# Fitting a nanobody to a DUF2185 domain protein

A surface that mixes carboxylates with exposed nonpolar side chains poses two problems at once. A binder must replace the water around the charged groups with polar partners, and it must fit the nonpolar groups without crowding them. The site considered here, on a DUF2185 domain-containing protein from an Actinomycetes bacterium, is such a surface.

Target sequence: MSFNDPEHTMAFTTRRVTEQNYPVLVVSHDAEDGAWQFLCGTTNDPKEGVTEALGSMLERHPEIEELADLPLGWIAWREDETSAWIREPRPG

Starting nanobody: EVQLLESGGGLVQAGDSLRLSCAASGRTSSVNAMGWFRQAPGKEREFVAAIRLSDGSTYYADSVKGRFTISRDNAKNTVYLQMNSLKPEDTAIYYCAAGIIVPRGGGSFRFLNMYWGQGTQVTVSS

Here is the predicted structure of the unmutated complex.
């Protein structure tokens, strides 16, 4: 696994990503505590929020491996599943 | 995951000014922009203004250009909408919004991953 974090590290995501196979469109590597977020861009309902092990996320959504080197305090996003990732600082 | 708290709405006279505030909390690293939409009775929610947090770029609806100004404080998780020269047509519920703003050239854009506040009423009497 190309992420520096252990496979059992819990990341924030949504039920749509984990249960309905929605594509990941937004990824953040949060500076405040080092957490990862993997979001589908289609829901902000707190009831849809879940955590999932990083290893399981990589298995289900292998496209996120491209972002394993995303620095702390950065965000990556794409318009759809076929678009390239765009990375930018999100300093807080 | 991102919570938005608006304040500053109220009842004012035509020609008056009003300043709205919106504070964001939670996992705010998942958004790169904050802004304002509004919804008048019987109308669809419409875009008002937005600021991109990464570079400070601002975007305005044509109907408010020159009268409204969006800004943010140095803490970067609070935005303001200064509304000058208010008209009865500005009467609406104003919603703070946060998300990913995707610039598309020529001043156009779209939003991904939108979070919404509960809204604050602005009423402008003649």
């Amino acid at each position: 696994m190309s992420f520096n974090d252990p496979e059992h590290t819990m990341a924030f995501t949504t039920r749509r990503v984990t249960e309905q196979n929605y594509p990941v469109l937004v990824v953040s590597h949060d500076a405040e505590d080092g957490a990862w977020q993997f979001l589908c861009g289609t829901t902000n309902d707190p009831k849809e929020g879940v955590t999932e092990a990083l290893g399981s996320m990589l298995e289900r959504h292998p496209e996120i491996e491209e972002l394993a080197d995303l620095p702390l305090g950065w965000i990556a996003w794409r318009e759809d599943e076929t678009s390239a990732w765009i990375r930018e600082p999100r300093p807080g | 995951e991102v919570q938005l708290l608006e304040s500053g709405g109220g009842l004012v006279q035509a020609g008056d000014s009003l300043r709205l505030s919106c504070a964001a909390s939670g996992r705010t690293s998942s958004v790169n922009a904050m802004g304002w939409f509004r919804q008048a009775p019987g109308k669809e929610r419409e875009f008002v203004a937005a600021i991109r947090l990464s570079d400070g770029s601002t975007y305005y609806a044509d109907s408010v250009k020159g009268r409204f100004t969006i800004s943010r404080d140095n803490a970067k998780n609070t935005v303001y909408l200064q509304m000058n020269s208010l008209k009865p047509e500005d009467t609406a519920i104003y919603y703070c919004a946060a998300g990913i703003i995707v610039p598309r050239g020529g001043g156009s854009f779209r939003f991904l991953n939108m979070y919404w506040g509960q809204g604050t009423q602005v009423t402008v009497s003649s």

All structures and binding outcomes here are computed by a model, not measured. Numbering runs sequentially along each chain and follows no antibody scheme. Each round changes the parent, meaning the best nanobody so far, in its binding loops, CDR1, CDR2 and CDR3.

## Round 1: R27E+Y115N

In CDR1, R27 forms salt bridges with target D30 and D33 and rests against target F12 and Q37. In CDR3, Y115 lies against target N44. Changing both presumably makes the binder far inferior to the parent.

The variant has no reliable predicted pose. A glutamate facing two aspartates would likely be repelled, although losing the tyrosine ring may also matter.

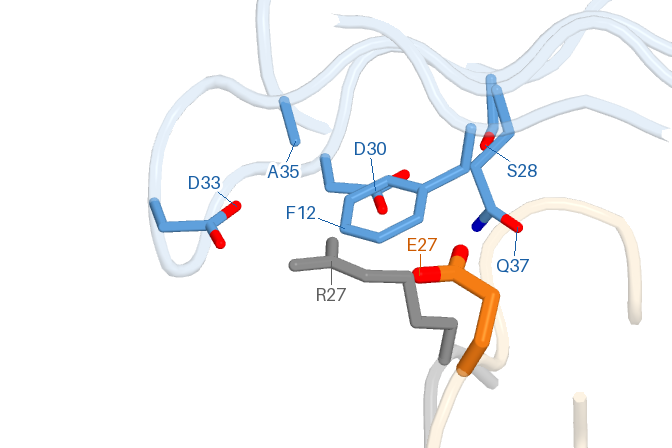
R27E laid onto the parent's pose near target F12, D30, D33 and Q37, with the old side chain gray, the new one orange and target residues blue. Throughout, dashed lines are the polar contacts of just the one model drawn; only those that persist from model to model count as bonds in the text.

## Round 2: I100V+R110N

In CDR3, I100 packs against target V26 and W77, while R110 only grazes target E79. The variant is predicted to be much the stronger binder, and it becomes the parent.

V100 keeps both partners, and N110 makes no lasting contact. In CDR1, R27 gains a salt bridge to target E32, S29 a hydrogen bond to the same glutamate, and T28 a hydrogen bond to target R90. Trimming CDR3 may let the nanobody seat better, but neither change can be credited alone.

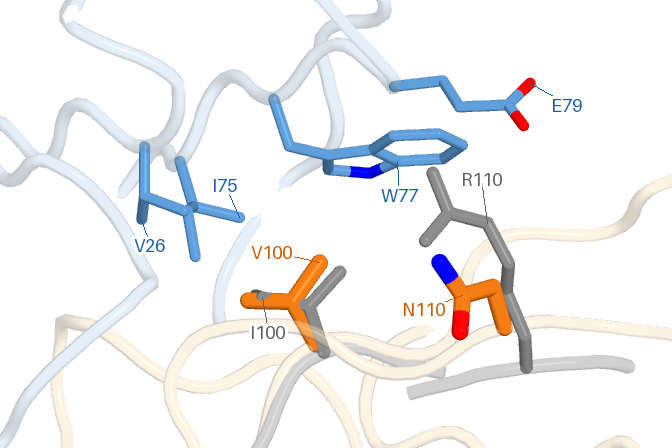
I100V+R110N with target V26, I75, W77 and E79.

## Round 3: R27G+S30G

Binder R27 now pairs with target D30, E32 and D33, while its CDR1 neighbor S30 brushes a patch including target V26, S28 and I75. The variant is dropped, with far worse predicted binding.

G27 holds nothing steadily, and G30 remains a marginal contact. Binder S29 shifts its hydrogen bonding to target D30 and Q37, and binder V31 loses its backbone bond to target R90. The missing salt bridges are a likely cost, and two glycines may also loosen the loop.

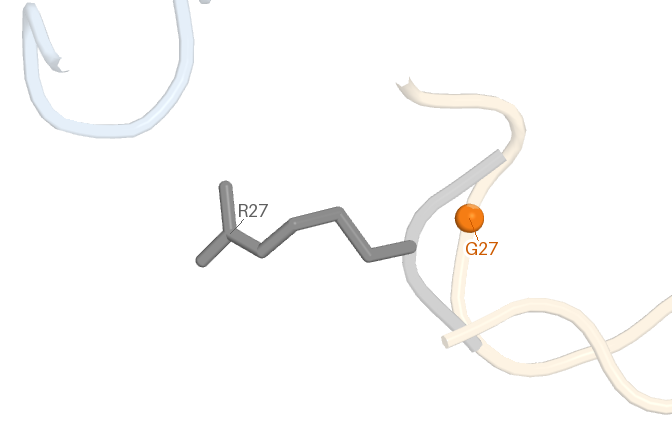
R27G, with the parent laid onto the variant's pose.

## Round 4: S54L+Y115H

In CDR2, S54 scarcely reaches target E88, P89 and P91. Binder Y115 both packs against and hydrogen-bonds to target N44. The pair of changes is predicted to enhance affinity, and it is carried forward alongside I100V+R110N.

L54 now rests on all three residues, and H115 keeps the tyrosine's interactions, although binder N32 loses its contact with target E88. Leucine suits the nonpolar proline rings, which plausibly explains the gain, but a contribution from histidine cannot be excluded.

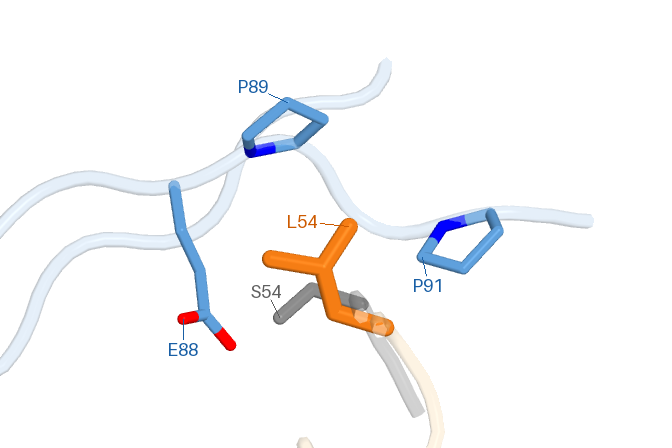
S54L with target E88, P89 and P91.

## Round 5: L54S+N113D

Binder L54 covers target E88, P89 and P91. In CDR3, N113 bonds backbone to backbone with target G41 and also hydrogen-bonds to target N44. The predicted verdict on binding is greatly worsened.

No dependable pose emerges. Serine probably gives up the leucine's packing, while aspartate replaces a neutral amide with a charge that is costly to take out of water.

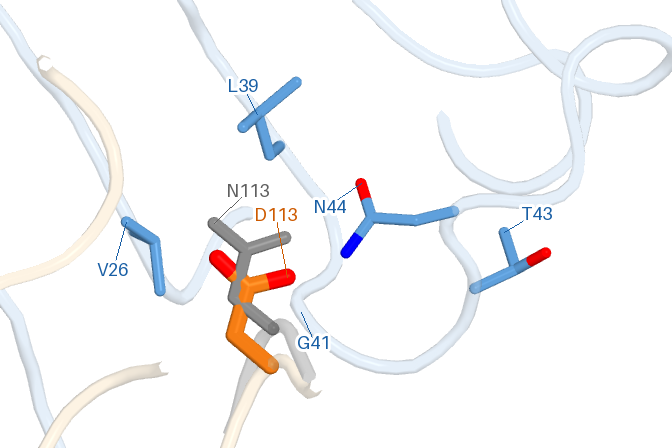
N113D laid onto the parent's pose near target G41, T43 and N44.

## Round 6: L53W+M114P

In CDR2, L53 lightly touches target R90 and P91. In CDR3, M114 makes a backbone hydrogen bond to target N44. With these changes, affinity is expected to fall sharply.

W53 packs against target R90, but binder T28 loses a hydrogen bond to that arginine, and binder R27 loses its bridge to target E32. P114 no longer bonds to target N44, perhaps because proline lacks an amide hydrogen and restricts the backbone. The added packing appears not to repay these losses.

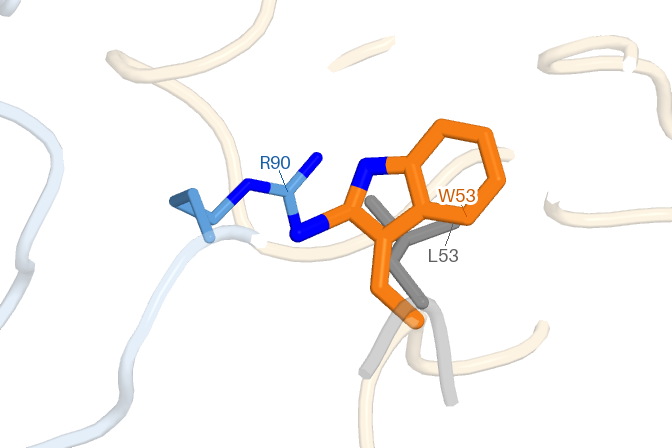
L53W with target R90.

## Round 7: I101W+R104V

In CDR3, I101 skims target W77, and R104 forms a salt bridge with target E79. In predicted binding, these changes leave the nanobody far inferior to the parent.

W101 gains no real contact despite its size, and V104 cannot pair with the glutamate. Binder R27 also loses its bridge to target E32, and binder L54 its packing on target E88. The variant seems to surrender charge pairing for unused bulk.

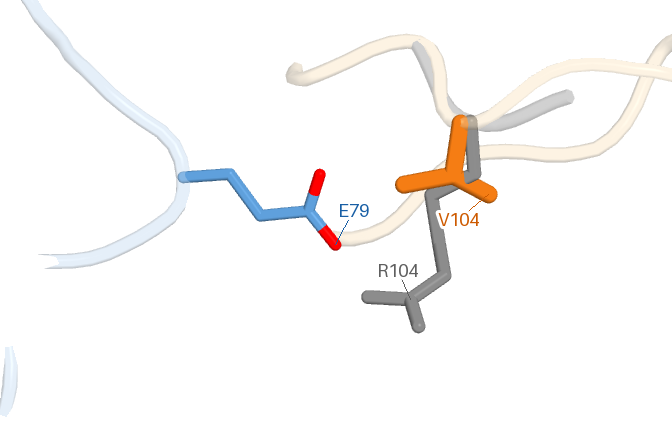
R104V with target E79.

## Round 8: L54S+L112F

Binder L54 rests on target E88, P89 and P91, and L112 in CDR3 on target L25 and V26. The variant is modelled as much the weaker binder.

Its placement is uncertain. Earlier parents docked with serine at position 54, so the reversion may not be the whole explanation. A rigid phenyl ring could also fit poorly in the space that L112 fills.

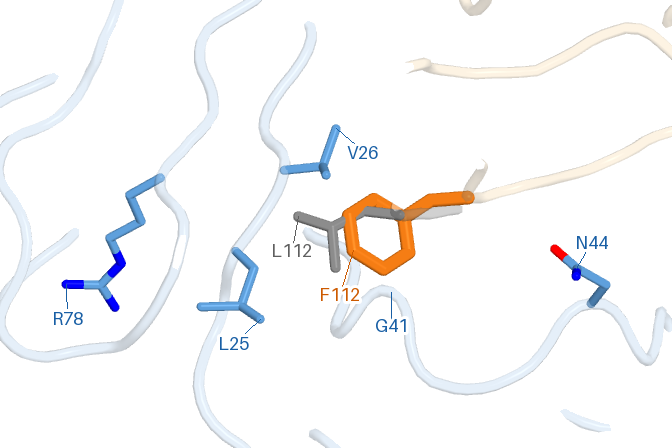
L112F with target L25, V26, G41, N44 and R78.

## Round 9: T28K+V102T

In CDR1, T28 hydrogen-bonds to target R90. In CDR3, V102 lies against target W77 and E79. This variant is discarded, as its computed binding is far worse.

Without a trustworthy pose, only general chemistry offers reasons. Lysine would bring positive charge near an arginine, and threonine would put a hydroxyl where a methyl group served for packing.

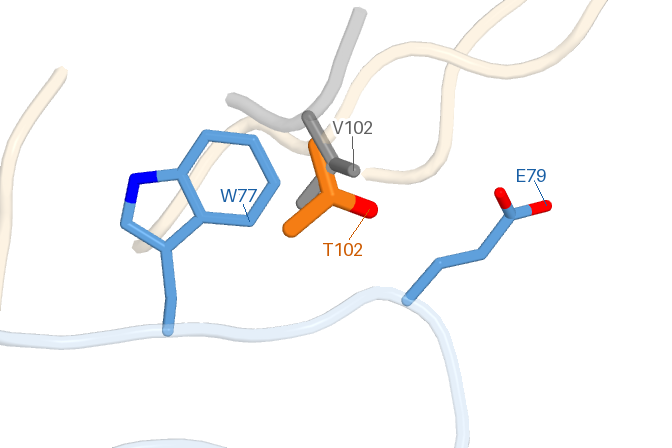
V102T with target W77 and E79.

## Round 10: V100F+L112V

Binder V100 and L112 share a nonpolar patch, the former touching target V26 and W77 and the latter target L25 and V26. The changes are predicted to reduce affinity greatly.

The model settles on no clear arrangement. Enlarging one side chain and shrinking the other preserves nonpolar character, so the result suggests that shape matters at this patch as well.

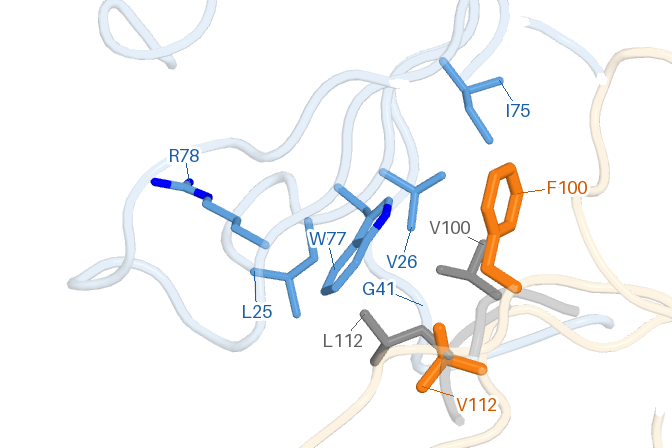
V100F+L112V with target L25, V26, I75 and W77.

## Round 11: V31T+L112I

In CDR1, V31 makes a backbone hydrogen bond to target R90, while binder L112 packs against target L25 and V26. The computed verdict on binding is about steady, and the parent is retained.

T31 adds a hydrogen bond to target R90, and binder N32 regains one to target E88, but I112 only grazes the leucine's partners. Polar gains may offset looser packing, or both changes may simply matter little.

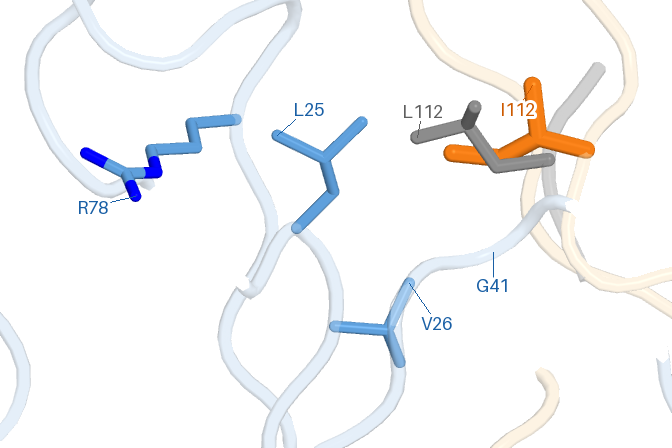
L112I with target L25, V26, G41 and R78.

## Round 12: T28H+S29T

Binder T28 holds target R90 through both backbone and side chain. Binder S29 rests on target D30 and hydrogen-bonds to target E32. With both replaced, affinity is expected to decrease.

H28 keeps only the backbone bond, and T29 bonds to target D30 and Q37 in place of E32. The new hydrogen bonds apparently do not make up for the original ones.

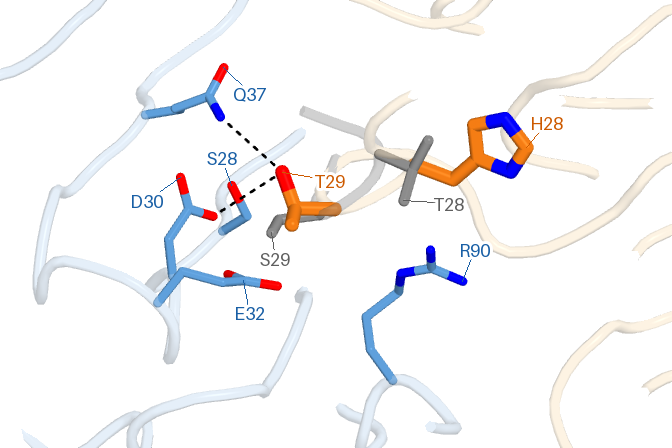
T28H+S29T with target D30, E32, Q37 and R90.

## Round 13: N113F+M114W

Binder N113 hydrogen-bonds to target G41 and N44, and binder M114 bonds to N44 through its backbone. Aromatic residues at both positions are predicted to make the binder far inferior to the parent.

The variant cannot be placed with confidence. Phenylalanine lacks asparagine's bonding amide, and two adjacent bulky groups may keep the loop backbone from approaching the target.

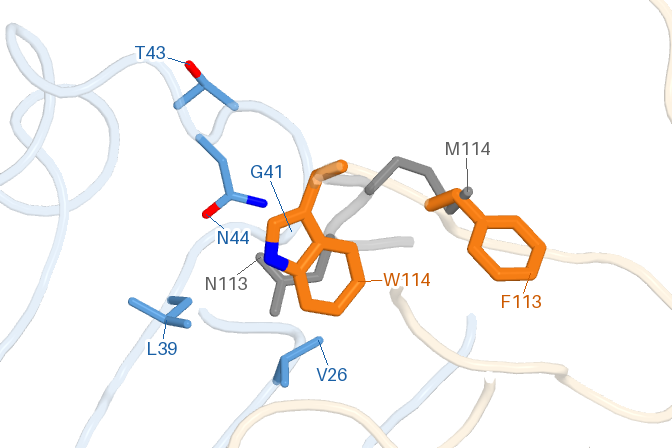
N113F+M114W laid onto the parent's pose near target G41, T43 and N44.

## Round 14: S29N+S30R

Binder S29 contacts target D30 and E32, while binder S30 lightly touches target V26, S28, Q37, L39 and I75. The variant is computed to be the weaker binder by a wide margin.

No convincing complex results. Light contact with so many neighbors may mean that position 30 is too confined for arginine, and asparagine could also disturb the bonding at position 29.

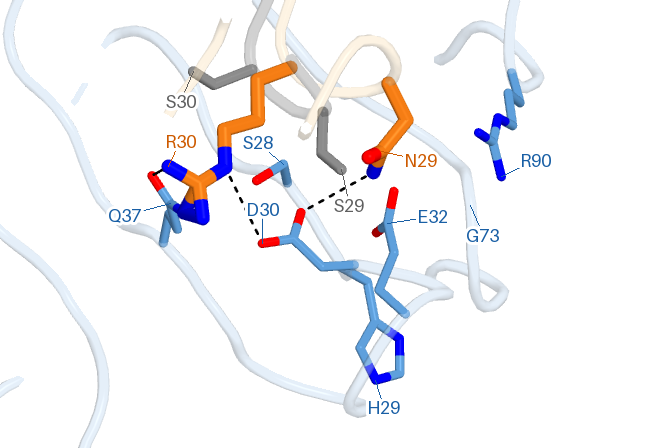
S29N+S30R with target S28, D30, E32, Q37 and R90.

## Round 15: N32I+L53A

In CDR1, N32 lies against target W77, and in CDR2, L53 brushes target R90 and P91. The variant is set aside, with much poorer predicted binding.

Its pose is unresolved, and the parent's modest contacts at these positions do not explain so large a loss.

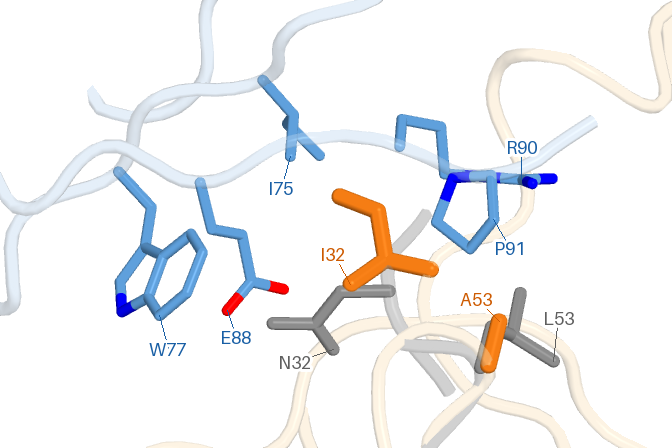
N32I+L53A laid onto the parent's pose near target W77, E88, R90 and P91.

## Round 16: R104K+L112R

Binder R104 pairs with target E79, and binder L112 covers target L25 and V26. Compared with the parent, these changes are predicted to reduce affinity severely.

K104 keeps the charge but loses the salt bridge. R112 leaves the nonpolar patch and hydrogen-bonds to the backbone of target E79. That bond is probably a poor exchange for an ion pair and hydrophobic packing.

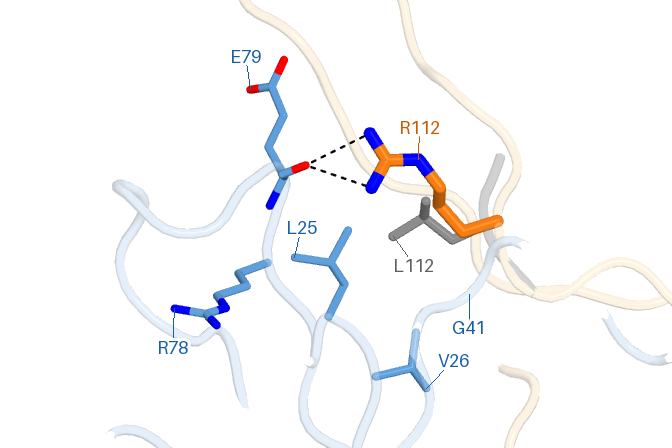
L112R with target L25, V26, R78 and E79.

## Round 17: V31F+L112P

Binder V31 bonds through its backbone to target R90, and binder L112 sits on target L25 and V26. The modelled verdict on binding is greatly worsened.

The model finds no secure pose. Phenylalanine may crowd CDR1, while proline may both reshape CDR3 and fall short of the nonpolar patch.

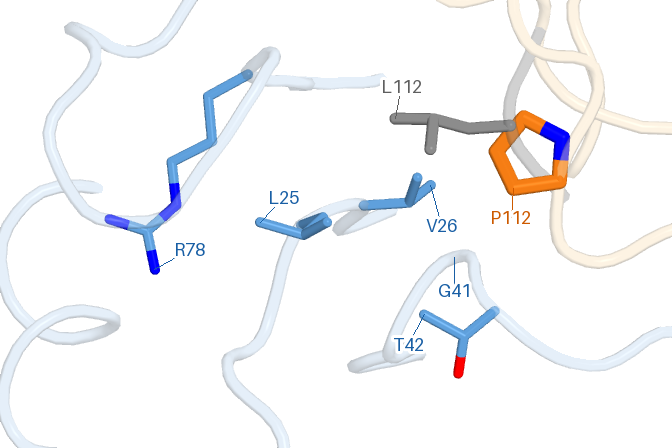
L112P with target L25, V26, G41 and R78.

## The resulting design

The best design is the parent from round 4, S54L+I100V+R110N+Y115H. It is predicted to bind far better than the starting nanobody, and its interface is modelled with confidence.

Final sequence: EVQLLESGGGLVQAGDSLRLSCAASGRTSSVNAMGWFRQAPGKEREFVAAIRLLDGSTYYADSVKGRFTISRDNAKNTVYLQMNSLKPEDTAIYYCAAGVIVPRGGGSFNFLNMHWGQGTQVTVSS

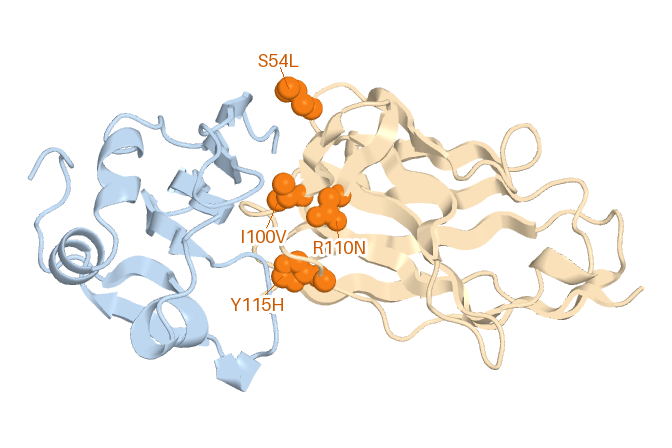
The whole final complex, with the target pale blue, the binder pale orange and the side chains of S54L+I100V+R110N+Y115H as orange spheres.

## What this target wants from a binder

The predictions favor positive side chains opposite the target's acids: binder R27 at target D30, E32 and D33, binder R52 at target E88, and binder R104 at target E79. They also favor moderately sized aliphatic groups for packing. Binder V100, V102 and L112 cover target L25, V26 and W77, while binder L54 covers target P89 and P91. Isoleucine at position 112 is tolerated, at least alongside V31T.

Hydrogen bonds complete the modelled interface. The small hydroxyl side chains of binder T28 and S29 suit target R90 and E32, and the backbone of binder V31 also holds that arginine. Binder N113, M114 and H115 engage the target's G41 to N44 loop, using polar side chains at 113 and 115 and the backbone at 113 and 114.

The predictions disfavor variants that remove the salt bridges, put proline at binder positions 112 or 114, or introduce charge or large rings where compact neutral residues already fit. Because every change was tested as part of a pair, these preferences for single positions remain inferences.